Target, a DUF3783 domain-containing protein from Eubacteriales: MKETVLLFNIPLRESRLKIGKALLPLNVTVKAVESKYYMESIGYLAGYKEMPAAGGTYDGNELEGEMIVMAGIHSAKVDLVLAALRKAGIPKSCLKAILTDTNRFWSAPRLYEELKKEHDTMSGI

Starting nanobody (VHH): QVQLVESGGGLVQAGGSLRLSCAASGSISSIYDMGWYRQAPGKQRDFLAVIDNGGSTDYADSVKGRFTISRDNAKNTAYLQMNSLKVEDTAVYYCAARLIYLLDPYYWGQGTQVTVSS

Predicted starting complex, target first:
């Protein structure tokens, strides 16, 4: 599995280029996911060969905010990726997740809602 | 939401071995990786080892071959086996955990003292 960073709802090309440039030294693949593919599982989007395509086109609402998913990235490198994202202008408030054996089956809207729920719970303490 | 408790520290002779334990409790289903760090007086906290929930590990060069991290998922406990200890390994050793959701910094344990005598 190649180390991959998935970008969701980061519409400005300039922002995506800054992210790509910041992550280049870390030798990770950066993939911007178009909203028409939001029906697909995150695992499929990350390139997991065993994950089937759902097919069809997503025509629902865009995510309410930005989301970034890290797939197959070694634990020792995660902090470097986070630092590079901040250097590229991604705020700490941007929802971010690691792809797991559980959430790889989820769609981007589903994952976003779970991340938002966790964020709101932790912030509401 | 996650509590980490280290144990197993103490005084040990140079060349000896020690095994540290870190028990996690609380919202443990969100833990992605667990790691060990150490801090000697007047120095920055140094990374030693990390293990993810699938068992993949990484080590600092300074401890490769001497330290081994492992994890018992049934007990939600990470271990650090430290062999061939040197006086310069003397430090407070901290357990850390990172959540699947990367919104917060590491959760940290209280630390356990390891003292290596010559």
């Amino acid at each position: 599995m190649k180390e991959t960073v998935l970008l969701f709802n980061i519409p400005l090309r300039e922002s995506r280029l800054k992210i790509g440039k910041a992550l280049l030294p870390l030798n990770v693949t950066v993939k911007a996911v178009e909203s028409k593919y939001y029906m697909e599982s995150i695992g499929y989007l990350a390139g997991y060969k065993e994950m089937p395509a759902a097919g069809g086109t997503y025509d629902g609402n865009e995510l309410e905010g930005e989301m970034i998913v890290m797939a197959g990235i070694h634990s020792a490198k995660v902090d470097l990726v986070l630092a590079a994202l901040r250097k590229a202008g991604i705020p700490k408030s941007c929802l971010k997740a690691i792809l797991t054996d559980t959430n790889r089956f989820w769609s981007a809207p589903r994952l976003y809602e779970e991340l938002k729920k966790e964020h709101d719970t932790m912030s509401g303490i | 939401q996650v509590q980490l408790v280290e144990s197993g520290g103490g005084l040990v002779q140079a060349g000896g071995s020690l095994r540290l334990s870190c028990a996690a409790s609380g919202s443990i289903s969100s833990i992605y990786d667990m790691g060990w760090y150490r801090q000697a007086p007047g120095k920055q906290r140094d990374f030693l080892a990390v293990i993810d929930n699938g068992g993949s590990t990484d080590y600092a060069d300074s401890v490769k071959g001497r330290f081994t991290i492992s994890r018992d998922n049934a007990k939600n406990t990470a271990y650090l086996q430290m062999n061939s200890l040197k006086v310069e390994d003397t430090a407070v050793y901290y357990c850390a955990a990172r959540l699947i959701y990367l919104l917060d910094p590491y959760y940290w344990g209280q630390g356990t003292q390891v003292t290596v005598s010559s």

The site combines target strand residues K96, A97 and I98 with helical surfaces on either side, S75 to R86 in one direction and L111 to M122 in the other. It offers a mix of hydrophobic side chains and charges of both signs.

Nothing here was measured: all structures and binding outcomes came from computation. Numbering runs sequentially along each chain, not by an antibody scheme. Each design was built on and compared with the best so far, "the reference". The first reference was the starting nanobody, which could not be placed reliably on the target.

## Design 1: L103P

Against the starting nanobody, L103P was predicted to bind far better. A pose emerged with the new CDR3 proline resting against target L82, K96 and I98. Proline restricts the backbone and presents a compact nonpolar ring, so it may have both shaped the loop and fitted this patch, though there were no reliable leucine contacts to compare. This became the reference.

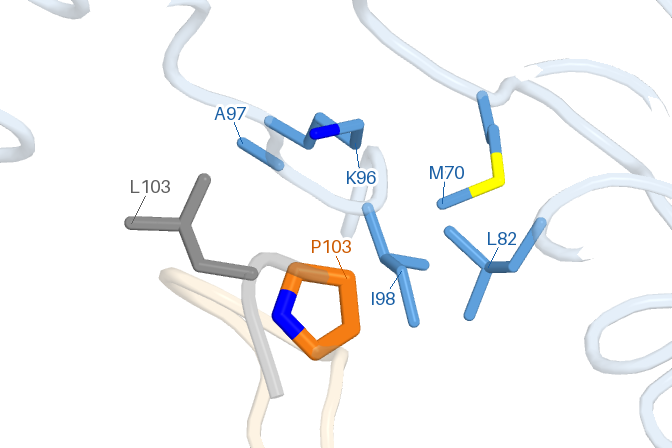
L103P near target L82, K96 and I98, with the old binder overlaid on the new pose, the old side chain gray, the new one orange and target residues blue. Dashes in these pictures mark polar contacts in a single prediction; a bond that most other predictions lack is treated as absent in the text.

## Design 2: Y101G+D104G

Benchmarked against the reference, Y101G+D104G ranked far lower for predicted binding. Binder Y101 had lain against target A97, W106, L111, E114, L115 and E118 and hydrogen-bonded to target N103. Binder D104 had touched target L82 and formed a salt bridge with R86. The variant had no dependable pose. Glycines remove those side chains and loosen the loop, but the two losses could not be separated.

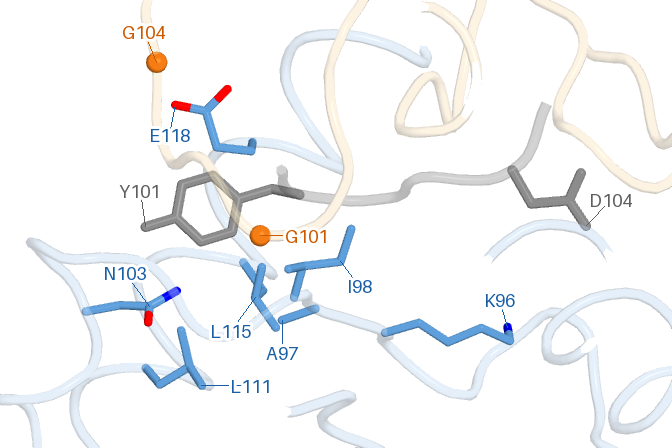
Y101G+D104G, with target K96, A97, I98, N103, L111, L115 and E118.

## Design 3: Y32F+R98H

Checked in silico, Y32F+R98H looked like a large downgrade. Binder R98, in CDR3, had made a salt bridge with target D79, hydrogen-bonded to the S75 backbone and touched V78 and I98. Binder Y32, in CDR1, had leaned on target I98 and T100. The model could no longer place the nanobody with confidence. Histidine is shorter than arginine and mostly neutral, making it the likelier culprit, although the lost tyrosine hydroxyl may also have mattered.

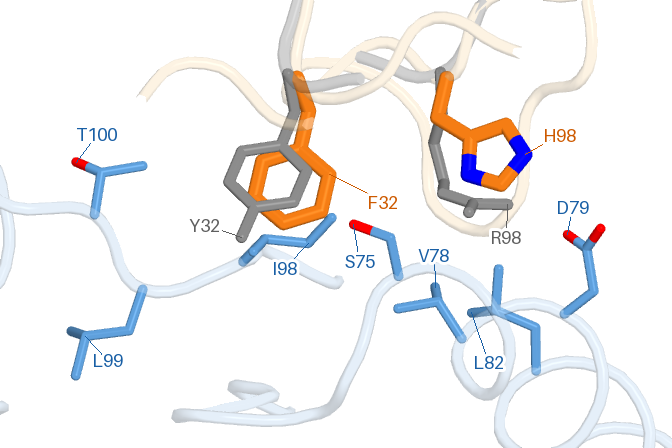
Y32F+R98H overlaid on the earlier pose, near target S75, V78, D79, I98 and T100.

## Design 4: D33M

D33M came out far worse than the reference in the prediction. The CDR1 aspartate had hydrogen-bonded to target S75, and with methionine there was no reliable pose. A short carboxylate is a good partner for a serine, whereas methionine is longer and a poor acceptor, which plausibly explains the drop.

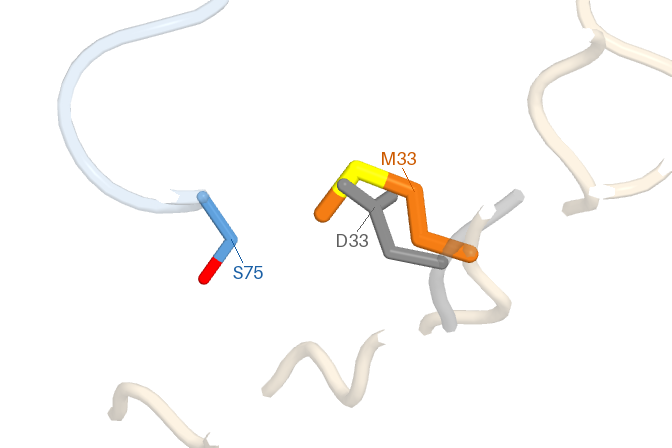
D33M beside target S75.

## Design 5: D58E+P105L

The D58E+P105L variant ranked higher than the reference for predicted binding. In CDR3, P105 had made no lasting contact, while leucine reached target M122, a natural hydrophobic partner. In CDR2, D58 had hydrogen-bonded to target H74 and touched H74 and A76; glutamate kept only the A76 contact.

Elsewhere, binder Q1, P103 and D104 picked up target I125, M70 and K92 respectively, and binder R98 lost target I98. The leucine is the more obvious source of the gain, but it was not tested alone. Both mutations were carried forward.

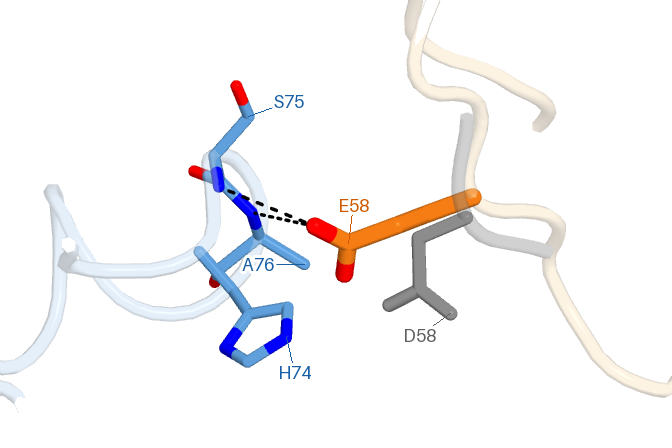
D58E, with target H74, S75 and A76.

## Design 6: D33M+D104N

On the computer, D33M+D104N looked like a big step down. Binder M33 still touched target S75 but lacked the hydrogen bond. Binder D104, which in this reference was salt-bridged to target K96 and touched L82 and K92, kept only L82 as asparagine. Binder L102 also lost target E118. Removing a negative charge beside lysines could reasonably have added to the cost at position 33.

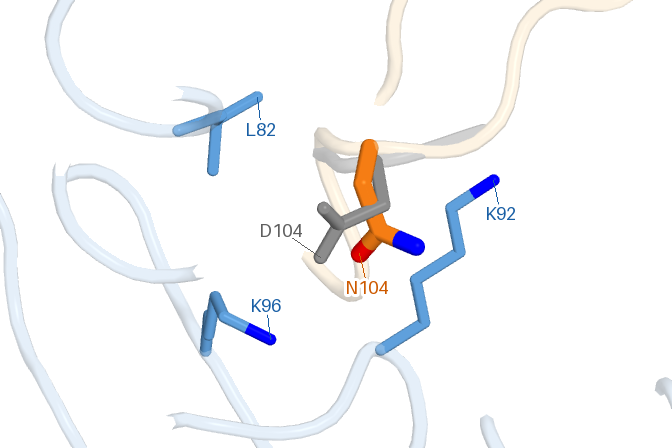
D104N, with target L82, K92 and K96.

## Design 7: S29F+D104N

Relative to the reference, S29F+D104N was predicted to be far worse. Binder S29, in CDR1, had no persistent target contact to lose, while D104N removed the charge that paired with target K96. No trustworthy pose remained. The charge may have mattered, or the bulky phenylalanine may have disturbed CDR1; the contacts could not settle it.

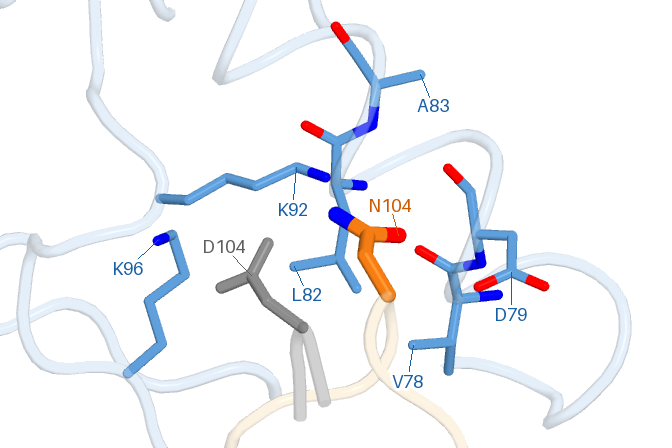
D104N overlaid on the earlier pose, near target L82, K92 and K96.

## Design 8: R98M+P103Q

R98M+P103Q ranked far below the reference for predicted binding. Binder R98 had touched target V78 and paired with D79, and binder P103 had nestled among target M70, L82, K96 and I98. The variant could not be placed convincingly. Methionine cannot form the salt bridge, and glutamine puts a flexible polar group on a largely nonpolar patch, so either could have been responsible.

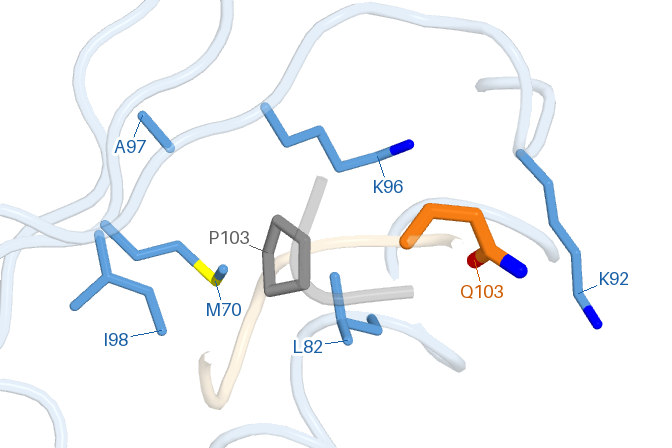
P103Q overlaid on the earlier pose, near target M70, L82, K96 and I98.

## Design 9: D33M

Modelled alone on the current reference, D33M looked like a downgrade. Methionine stayed against target S75 without the hydrogen bond, while binder V50 lost S75 and binder P103 lost target M70. This again pointed to a need for a polar partner at S75. The drop was smaller than in design 6, suggesting that D104N had carried its own cost there.

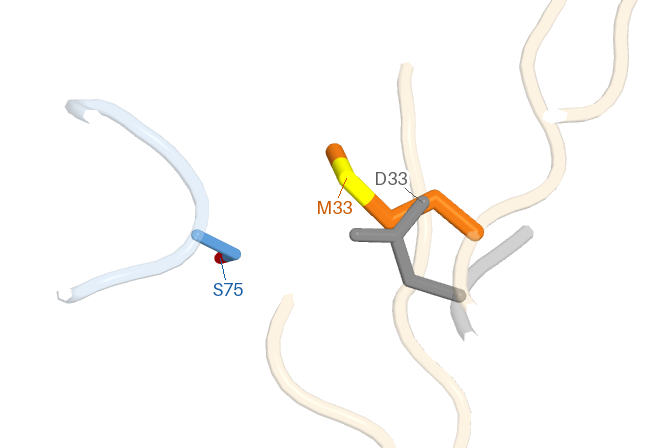
D33M next to target S75.

## Design 10: L99G+Y101G

The prediction for L99G+Y101G was far worse than for the reference. Binder L99 had touched target M122, and binder Y101 had covered the surface around target A97, L111, L115 and E118. With both side chains gone, no credible pose was found. Both designs containing Y101G fared badly, consistent with an important tyrosine, although each also added another glycine.

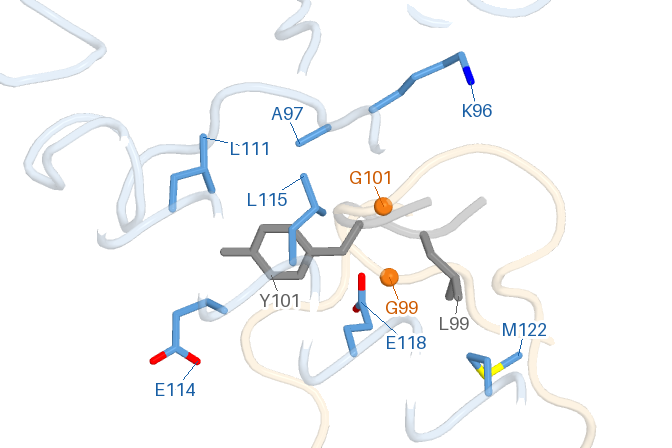
L99G+Y101G, with target A97, L111, L115, E118 and M122.

## Design 11: Y32I+P103Y

Set against the reference, Y32I+P103Y ranked far lower for predicted binding. Binder Y32 and P103 had both touched target I98, with the proline also meeting M70, L82 and K96. The variant's placement was uncertain. Tyrosine may be too large for the proline's spot and gives up its backbone constraint, but the change at position 32 could have contributed too.

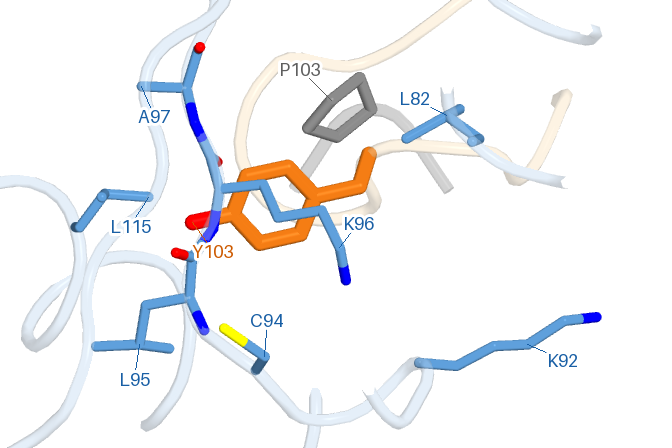
P103Y overlaid on the earlier pose, near target L82, K92, L95, K96 and A97.

## Design 12: L102H+Y106R

In silico, L102H+Y106R looked like an upgrade. Binder L102 had touched target L95, L115, E118 and H119. Histidine kept its main-chain hydrogen bond with target K96, added hydrogen bonds to the backbone of L115 and H119, and lay against E118, H119 and M122. Binder Y106 had only grazed target D79, whereas arginine formed a salt bridge with it.

Binder Y101 lost target L111 and binder P103 lost target M70, but the new polar interactions apparently outweighed that. Neither mutation could take sole credit, and both entered the reference.

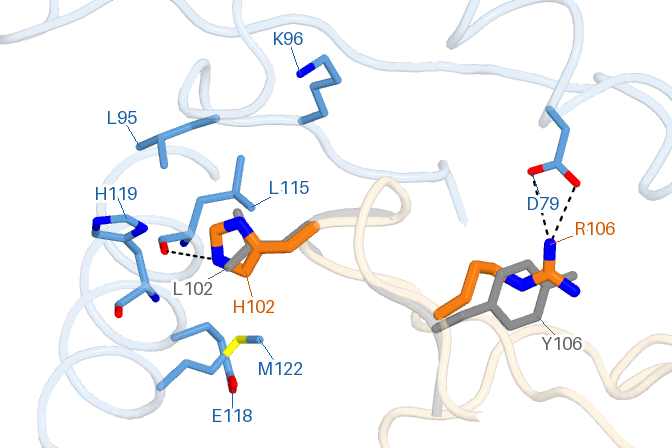
L102H+Y106R, with target D79, L95, K96, L115, E118, H119 and M122.

## Design 13: D33M+D104N

On the updated reference, D33M+D104N was predicted to be far worse. Binder M33 touched target S75 and V78 but lost the hydrogen bond to S75. Binder N104 stayed against target K92 and K96, trading the K96 salt bridge for a hydrogen bond. Binder H102 gained contact with target L115, but binder E58 lost target H74 and binder R98 lost its bond to the S75 backbone. Extra nonpolar contact seemingly could not replace the polar network around S75.

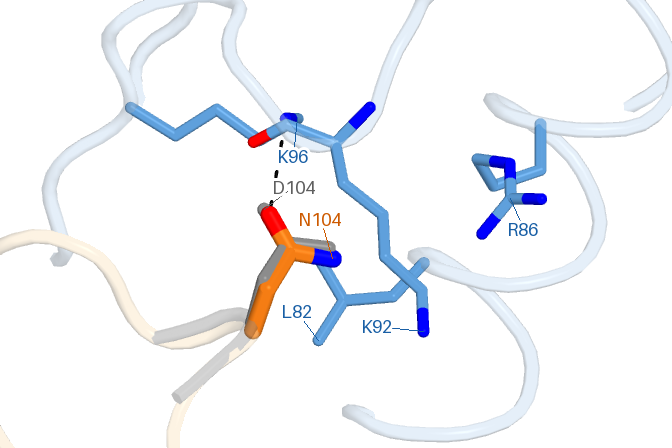
D104N, with target L82, R86, K92 and K96.

## Design 14: L99R+D104N

L99R+D104N ranked about level with the reference for predicted binding. Binder L99 had only brushed target I98 and M122, while arginine settled against M122. Binder N104 lost target K92 and K96 and just skimmed L82. Binder Y101 and P103 regained target L111 and M70, and binder H102 lost target E118. Either the gains offset the missing salt bridge, or that bridge mattered less in this background. The reference stayed unchanged.

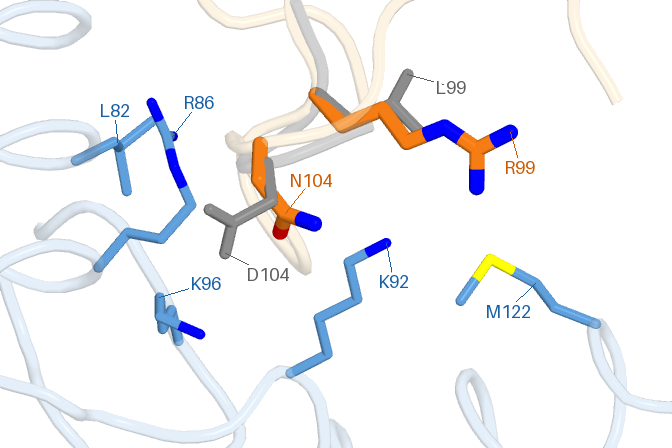
L99R+D104N, with target L82, K92, K96 and M122.

## Design 15: R98K

Checked computationally, R98K looked like a step down. Lysine kept the contact with target V78 and the salt bridge with D79, but lost the hydrogen bond to the S75 backbone. Charge alone was apparently not enough: arginine's branched guanidinium can serve both partners at once.

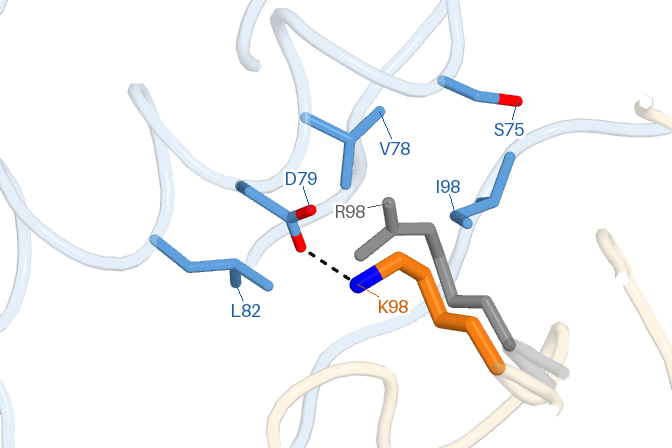
R98K, with target S75, V78 and D79.

## What this target wants

The best was design 12, carrying D58E+L102H+L103P+P105L+Y106R. It was predicted to bind far better than the start, with moderate confidence in the modelled interface.

Final sequence: QVQLVESGGGLVQAGGSLRLSCAASGSISSIYDMGWYRQAPGKQRDFLAVIDNGGSTEYADSVKGRFTISRDNAKNTAYLQMNSLKVEDTAVYYCAARLIYHPDLRYWGQGTQVTVSS

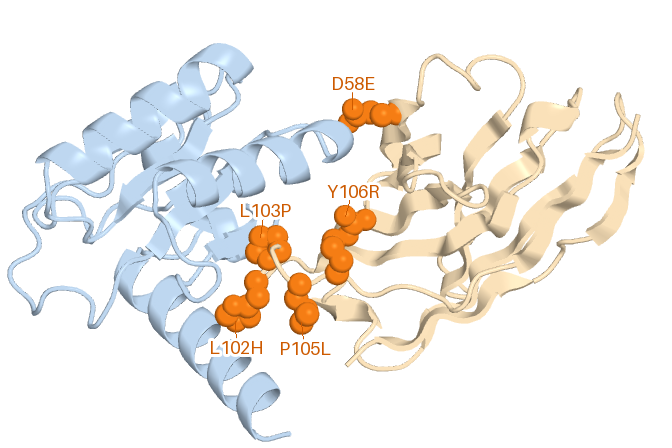
The final complex, with the target pale blue, the binder pale orange and the side chains that differ from the start as orange spheres.

The predictions favored a CDR3 running along the target strand, with main-chain hydrogen bonds from binder I100 to target I98 and from binder H102 to target K96. Single mutations gave the clearest evidence for three binder side chains: a compact proline at 103 against target L82, K96 and I98, arginine at 98 spanning target D79 and the S75 backbone, and aspartate at 33 hydrogen-bonding to target S75.

Paired mutations gave softer support for binder tyrosines at 32 (on target I98) and 101 (on target A97, L115 and E118), a hydrogen-bonding histidine at 102 (target L115 and H119), leucine at 105 (target M122) and arginine at 106 (target D79). Binder E58 ended up hydrogen-bonded to the backbone of target S75 and A76, though its own contribution was unresolved. Aspartate at binder 104, facing target K96, was the safer choice, but asparagine was tolerated alongside L99R.

The predictions argued against methionine at binder 33 and even lysine at 98. Less directly, they disfavored swapping CDR3 contact residues for glycine or replacing P103 with a larger or polar side chain.